# Nanobody replacements against an Actinoplanes nitroreductase

The surface this nanobody covers is a stretch of β-strands, bordered by helices and loops, on a deazaflavin-dependent oxidoreductase (nitroreductase family) from Actinoplanes. All structures and outcomes here come from a structure prediction model, and none has been tested experimentally.

Target sequence: MSASERTHRHEAVRQFTKHVLNPAMRKVAGRRHWYAAALHHIGRTSGRAYLTPVVAEPVPGGFIIPMPYGTGVDWLGNLRAAGRGTIDLHGRRSTITGFQVIGPDVALPRVRPARRRVWRRLNVKEFLYADAVQDS

Starting nanobody: DVQLVESGGGLVQPGGSLRLSCAASESIFRRYSLAWYRQGPGEQRELVAVITSRGNPLYADSVKGRFTISRDNAKNMVYLLMSNLRPEDTAVYYCNRGLAAPWGQGTQVTVSS

A model of the two together, with the target as the first chain:
Amino acid sequence: MSASERTHRHEAVRQFTKHVLNPAMRKVAGRRHWYAAALHHIGRTSGRAYLTPVVAEPVPGGFIIPMPYGTGVDWLGNLRAAGRGTIDLHGRRSTITGFQVIGPDVALPRVRPARRRVWRRLNVKEFLYADAVQDS
Amino acid sequence: DVQLVESGGGLVQPGGSLRLSCAASESIFRRYSLAWYRQGPGEQRELVAVITSRGNPLYADSVKGRFTISRDNAKNMVYLLMSNLRPEDTAVYYCNRGLAAPWGQGTQVTVSS
């Protein structure tokens, strides 16, 4: 069973992928004025450092990150194995930990209205909550 | 180091209350949000509540207003106070520091007349 057979449910998710997760995004993610965050994670098998662009909504205590592809993505597995990661958002770096998968009923009330509308429209069913451990 | 121990389950009548406890090691307690999950008969495990490392609670809609999650930093304990219990709350309850962490044995809560 290949990843392509899990073909993401895709019209809205393809638009998310096209605009957020494309390879050029790696060059700008996390920058002060750019909307996408840079999520840094360590490969659980390779030990190598990876950078994945994500959408991250800052909330009290941490971040909420939509997972339109579900929870089987490699970056979540890597965060899970390491117990921590790093996120750059708007030029600020935070160590993240305490990862919990949450549903839209928990996530959407904590995010700003414009983002809530987008994620509801995209029918995102899973979100990652992450604690920001040190954001001095 | 990785152990989270759930306790406090039992049999209770509808409308009753019960307090679940989760004991954590100091390192887990200080570094991670802790959460209660539950799995009812024939159901998938679902999130019930999260208490962040800074003490902010998050609740599933199904328990909001009835359940209270809290933490005691001196004892490295997280609690779930369940009030106004309903038969639908019957489940094994698990405390967990998040994805990737092994699940404990859980504690059974049974709400029945």
């Amino acid at each position: 069973m290949s990843a392509s057979e899990r073909t993401h449910r895709h019209e809205a998710v393809r638009q998310f992928t096209k605009h957020v997760l494309n390879p050029a995004m790696r060059k700008v993610a996390g920058r002060r004025h750019w909307y996408a965050a840079a999520l840094h994670h360590i490969g659980r098998t390779s030990g190598r450092a990876y950078l994945t662009p994500v959408v991250a909504e800052p909330v009290p205590g941490g971040f909420i990150i939509p997972m339109p592809y579900g929870t089987g993505v490699d970056w979540l597995g890597n965060l899970r194995a390491a117990g921590r990661g790093t996120i750059d958002l708007h030029g600020r770096r935070s160590t993240i930990t305490g990862f919990q998968v949450i549903g839209p009923d928990v996530a959407l009330p904590r995010v700003r209205p414009a983002r809530r509308r987008v994620w509801r429209r995209l029918n995102v069913k899973e979100f990652l909550y992450a604690d920001a451990v040190q954001d001095s | 180091d990785v152990q989270l121990v759930e306790s406090g389950g039992g049999l209770v009548q509808p409308g009753g209350s019960l307090r679940l406890s989760c004991a954590a090691s100091e390192s887990i307690f200080r570094r991670y949000s802790l959460a209660w999950y539950r799995q009812g008969p024939g159901e998938q495990r679902e999130l019930v509540a999260v208490i962040t490392s800074r003490g902010n609670p998050l609740y599933a809609d199904s328990v909001k207003g009835r359940f209270t999650i809290s933490r005691d930093n001196a004892k490295n304990m997280v609690y779930l106070l369940m009030s106004n219990l309903r038969p639908e709350d019957t489940a094994v309850y698990y405390c967990n520091r998040g994805l990737a962490a092994p699940w404990g044995q859980g504690t059974q809560v049974t709400v029945s007349s």

Numbering runs sequentially along each chain rather than following an antibody scheme. Every replacement is in the binder, and each design is built on and compared with the running best, initially the starting nanobody.

## The CDRs across the target's strands

The first design combines A35F and A100R. Binder Ala35 in CDR1 grazes target Gln100, and Ala100 in CDR3 rests against target Arg80. Predicted binding after the pair is weaker, so the start stays. There is no reliable pose to inspect. Phenylalanine may crowd the strand and arginine may repel target Arg80, but the effects can't be separated.

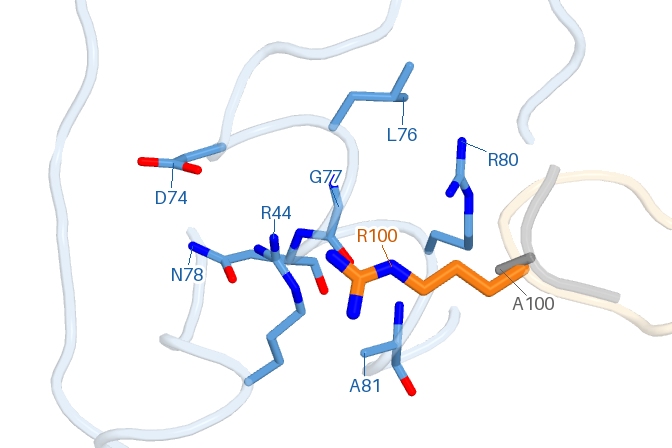
A100R laid onto the earlier design's pose near target Leu76 and Arg80, with the old side chain gray, the new one orange and target residues blue. In every panel, a dashed line is a polar contact in that particular model; the discussion ignores those that don't recur across predictions.

Next come S33Y and N56Y. Ser33 in CDR1 hydrogen-bonds to target Gln100 and Asp131, while Asn56 in CDR2 brushes target Pro60 and Gly61. The predicted verdict is a loss, and both are dropped. The model again can't place the binder confidently. At least one tyrosine may be too large for its site.

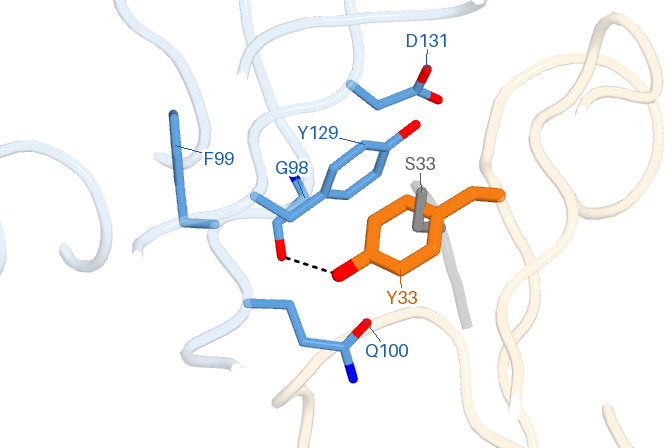
S33Y with target Gly98, Gln100, Tyr129 and Asp131.

Another design pairs Y59I with L99W. Tyr59 in CDR2 hardly reaches target Val106. Leu99 in CDR3 sits against target Leu76, Arg80 and Val101 and makes a backbone hydrogen bond with target Phe99. This pair impairs predicted binding and is set aside. With no trustworthy pose, overfilling the leucine's site is only a guess, and Y59I could contribute.

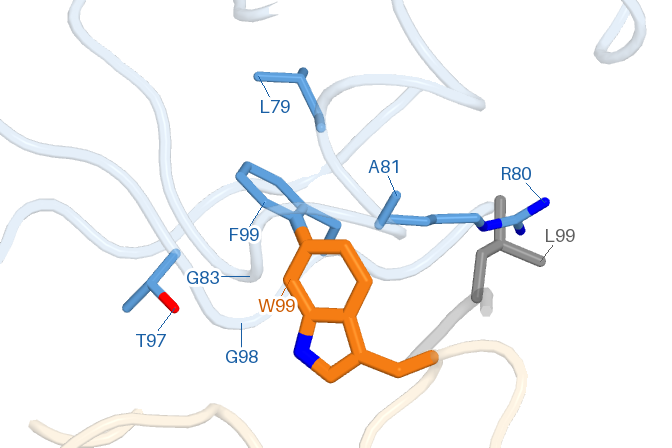
L99W with target Leu79, Arg80 and Phe99.

## CDR2 and the surface around target Tyr129

T52G removes a side chain that leans on target Tyr129. The model says it greatly strengthens the interface, making this the running best. Gly52 only skims target Tyr129 and Asp131, but binder Val50 now packs against Tyr129 and Ser33 bonds to the backbone of target Gly98. Ser33 gives up a hydrogen bond to target Asp131, and binder Asp61 loses its bond and packing with target Asp105. The branched threonine probably acts as a spacer, so removing it lets its neighbors settle onto the strands.

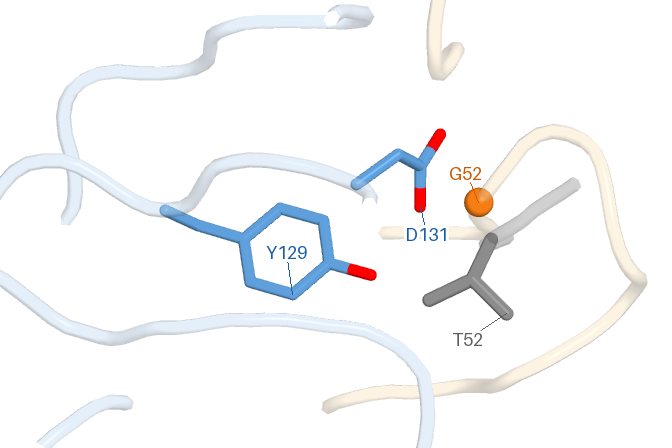
T52G with target Tyr129 and Asp131.

N56R replaces an asparagine that now touches target Pro60 and hydrogen-bonds to target Tyr129. Binding is predicted to be weaker, so Asn56 stays. Arginine keeps the proline contact but not the hydrogen bond, and binder Leu99 leaves target Leu76. It seems to offer nothing in exchange, and its charge may be unwelcome near target Arg110.

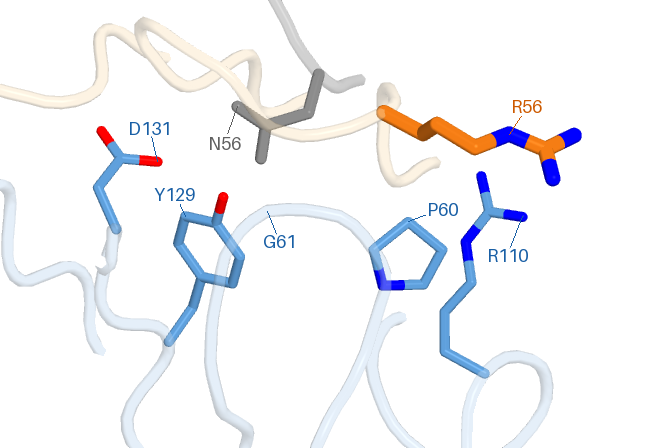
N56R with target Pro60, Arg110 and Tyr129.

S53R and Y59N come together. Ser53 in CDR2 bonds to target Asp131 through both backbone and side chain, whereas Tyr59 is only just in reach of target Asp105 and Val106. The model scores a loss, and neither is kept. Arg53 retains the backbone bond but merely packs against the aspartate, and Asn59 stays peripheral. Binder Val50, Arg54 and Leu99 lose contacts with target Tyr129, Ala132 and Leu76, respectively. A short hydroxyl may suit this geometry better than a long, oppositely charged side chain, though Y59N could share the blame.

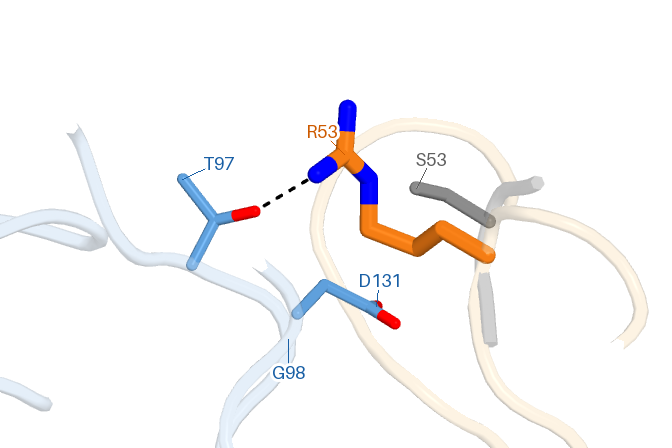
S53R with target Thr97, Gly98 and Asp131.

R54S shortens a CDR2 arginine that hydrogen-bonds to the backbone of target Ala132. It doesn't appreciably move predicted binding, and the running best stands. Serine loses that bond and just grazes target Gly61, which suggests the bond is worth little, perhaps because water can satisfy the same groups.

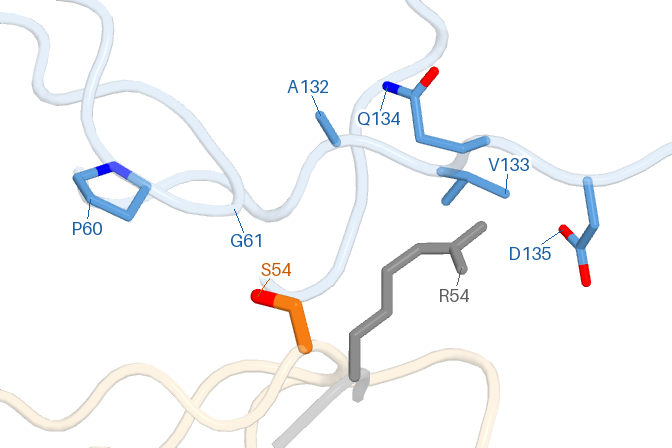
R54S with target Gly61, Ala132 and Gln134.

R54F swaps the same arginine, with its bond to target Ala132, for an aromatic ring. The model says this weakens the interface, so Arg54 remains. Phenylalanine makes only glancing contact with target Gly61, Ala132 and Gln134. Since serine gives up the bond harmlessly, the likelier cost is a bulky hydrophobic group with nowhere to bury itself.

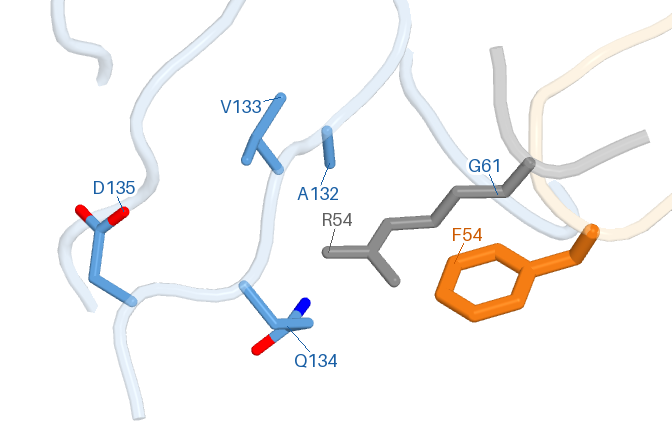
R54F with target Gly61, Ala132 and Gln134.

## CDR1, CDR3 and their neighbors

L34M alters a CDR1 leucine that scarcely meets target Gln100. Predicted binding is about the same, and leucine is retained. Methionine is equally marginal at the interface. This position usually points into a nanobody's core, where a flexible side chain of similar size could substitute easily.

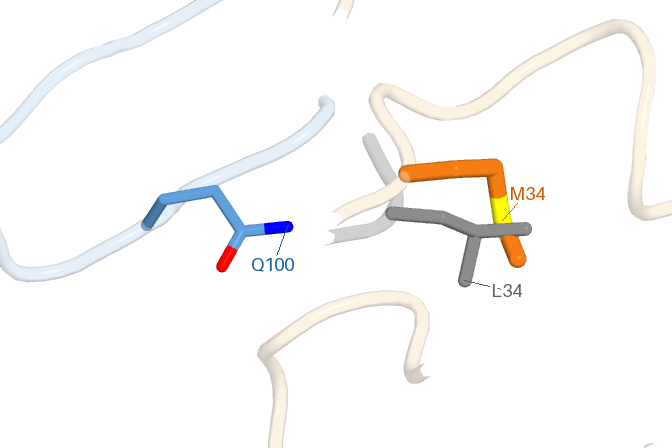
L34M with target Gln100.

A100L enlarges the CDR3 alanine, which in the running best only brushes target Arg80. The predicted verdict is neutral, so it isn't carried forward. Leucine does pack against the arginine, but extra contact with such a mobile side chain apparently buys little.

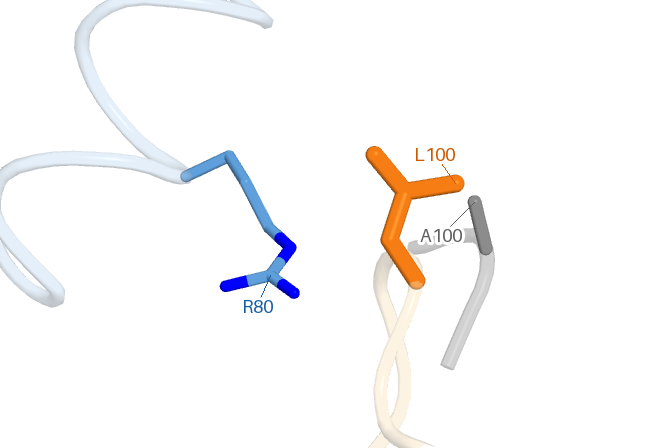
A100L with target Arg80.

Y32T replaces a CDR1 tyrosine that lightly touches target Gly98. It improves predicted binding and joins the running best. Threonine only skims target Gly98 and Asp131, while farther away binder Asp61 regains its backbone bond and packing with target Asp105. The local contacts don't explain the gain, though a smaller residue may let the binder seat differently.

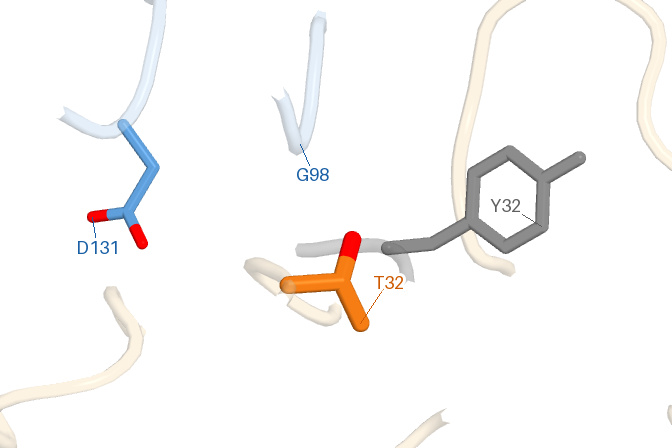
Y32T with target Gly98 and Asp131.

L34F and L58I are tried as a pair. Leu34 has only its faint contact with target Gln100, while Leu58 in CDR2 lies against target Val106, Arg110 and Tyr129. The model says the interface weakens, and both leucines stay. The new residues keep the same partners, but binder Asn56 stops packing on target Pro60, and binder Ala100 on target Arg80. A larger core residue or isoleucine's different branching could shift the loops, and this design can't say which.

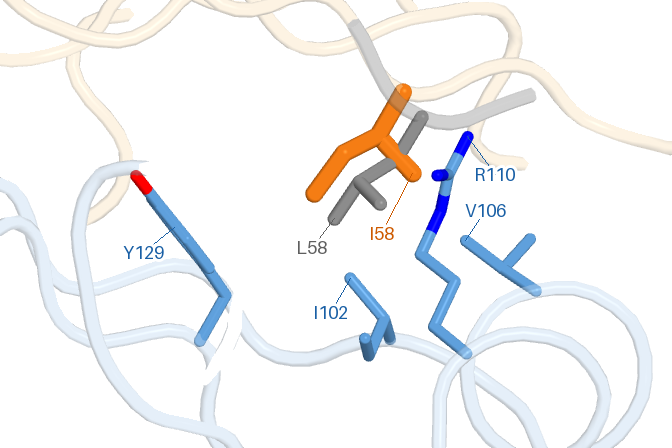
L58I with target Ile102, Val106, Arg110 and Tyr129.

G52H and G98S add side chains to binder glycines. Gly52 passes close to target Tyr129 and Asp131, and Gly98 in CDR3 close to target Phe99 and Gln100. Predicted binding is far weaker, so the glycines remain. No dependable pose emerges. Histidine refilling the space vacated by threonine would fit the T52G result, but serine could also strain CDR3.

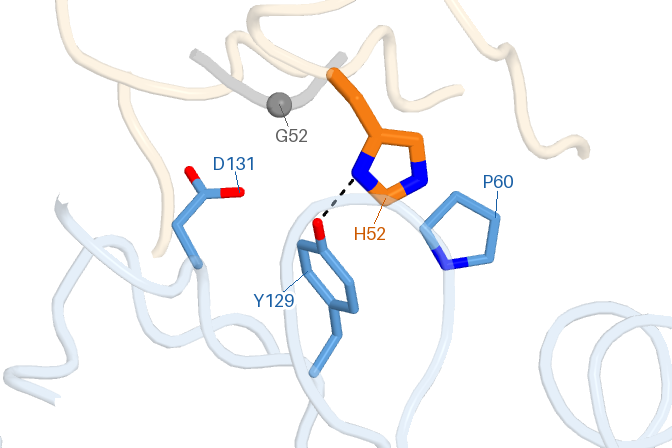
G52H with target Pro60, Tyr129 and Asp131.

R31N changes a CDR1 arginine that in the starting complex sits near the similarly charged target Arg84. The model scores a gain, and this becomes the running best. Asn31 makes a backbone hydrogen bond with target Thr97. Removing the positive charge plausibly relieves repulsion and lets the loop approach the strand.

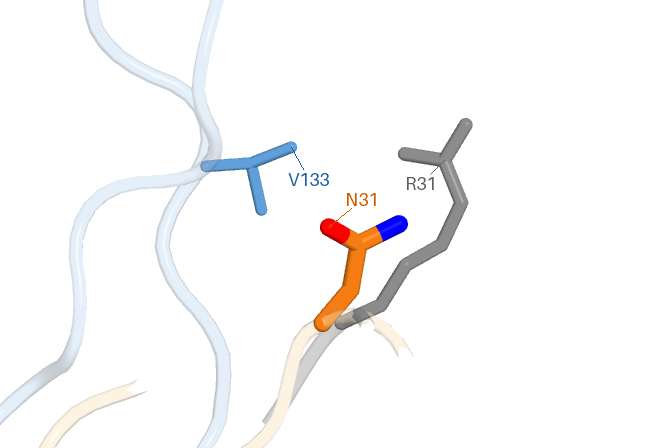
R31N with target Val133.

## The Pro60 loop and Gln100 strand of the target

N56F and P57A change adjacent CDR2 residues. Asn56 packs on target Pro60 and hydrogen-bonds to its backbone and to target Tyr129, while Pro57 has a backbone bond with target Arg110. Together they improve predicted binding, and both enter the running best. Phe56 trades the hydrogen bonds for broad packing against target Val59, Pro60, Gly61, Arg110 and Tyr129. Ala57 preserves the backbone bond, and binder Ala35 now packs against target Gln100.

The ring seems to suit this largely nonpolar patch, but P57A may help by freeing the backbone, so the credit belongs to the pair. The earlier tyrosine at 56 came with S33Y and with Thr52 still present, so it is no clean test of an aromatic here.

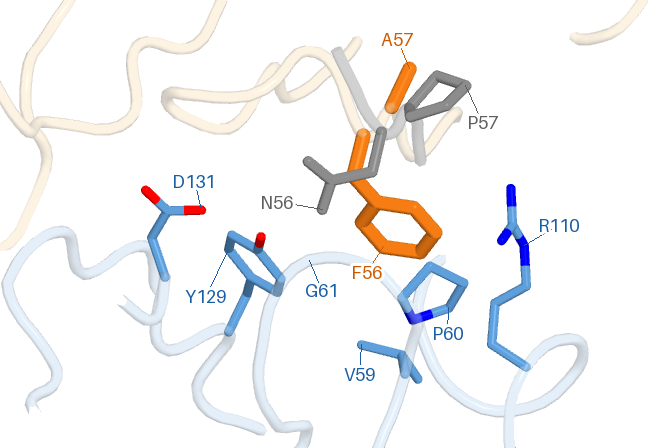
N56F and P57A with target Val59, Pro60, Gly61, Arg110 and Tyr129.

S33N enlarges a serine that now nestles against target Gly98 and Tyr129. The model says it weakens the interface, and Ser33 is kept. Asparagine retains that packing, adds target Asp131, and hydrogen-bonds to target Gln100 and the Gly98 backbone. However, binder Phe56 loses target Gly61, and binder Leu99 loses target Leu76 and its backbone bond to Arg80. The extra bulk probably props the surfaces apart, costing more than the new bonds return.

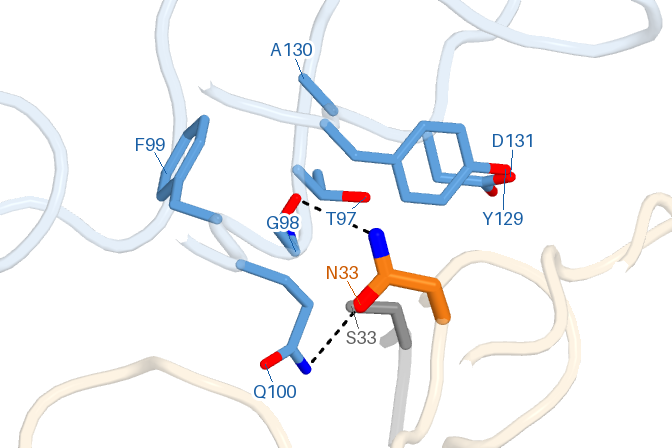
S33N with target Gly98, Gln100, Tyr129 and Asp131.

A35M lengthens the alanine packed against target Gln100. Predicted binding is far weaker, so alanine stays. Methionine still touches the glutamine, but binder Tyr37 loses its hydrogen bond to it and Val50 loses its packing there. Binder Asn31 also loses its bond to target Thr97. Methionine likely takes space the glutamine needs, which would also fit the earlier design containing A35F.

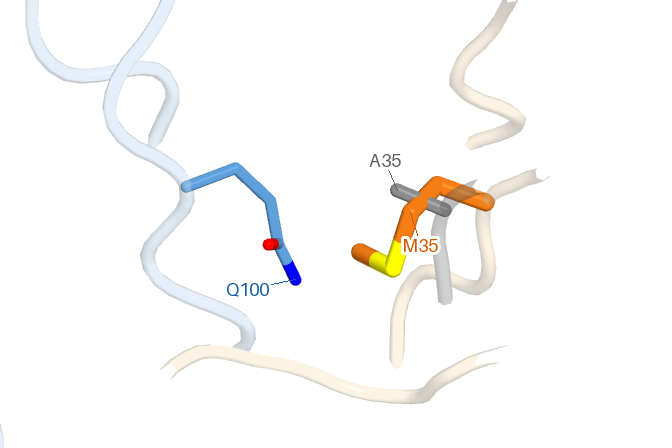
A35M with target Gln100.

## The whole interface

The best design overall carries R31N, Y32T, T52G, N56F and P57A. It is predicted to bind far better than the start, with a confidently modelled interface.

Final sequence: DVQLVESGGGLVQPGGSLRLSCAASESIFRNTSLAWYRQGPGEQRELVAVIGSRGFALYADSVKGRFTISRDNAKNMVYLLMSNLRPEDTAVYYCNRGLAAPWGQGTQVTVSS

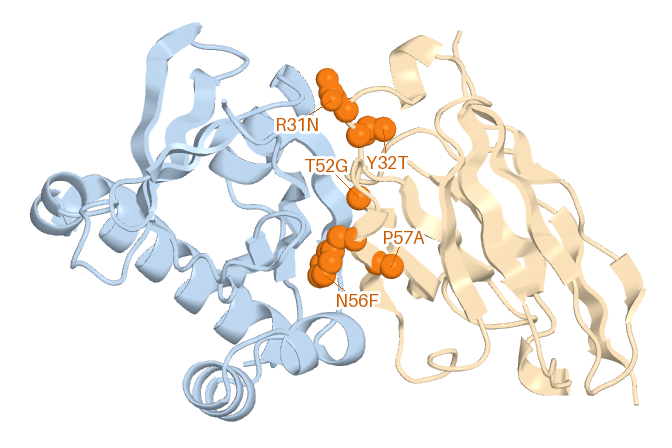
The final complex, with the target pale blue, the binder pale orange and side chains that differ from the start shown as orange spheres.

The predictions favor a binder that lies close against the target's strands, with small residues at the center: Ser33, Ala35 and Gly52. That appears to leave room for target Gln100 to meet binder Tyr37, Val50 and the backbone at Asn96 and Arg97. Target Tyr129 is best served by nonpolar packing from Val50, Phe56 and Leu58, with Phe56 (tested alongside Ala57) also covering the target's Pro60 loop.

Around that center, the favored design has a neutral Asn31 by target Thr97, a compact Thr32, and Ser53 bonding to target Asp131. Binder Leu99 lies against target Leu76, Arg80 and Phe99, though neither it nor Ser53 was varied alone. Positions 34, 54 and 100 tolerate methionine, serine and leucine, respectively, without predicted benefit.

The predictions argue against bulk at binder positions 33, 35 and 52, arginine at 31 or 56, and phenylalanine at 54. On this target, an added contact seems worthwhile only if the rest of the binder stays seated.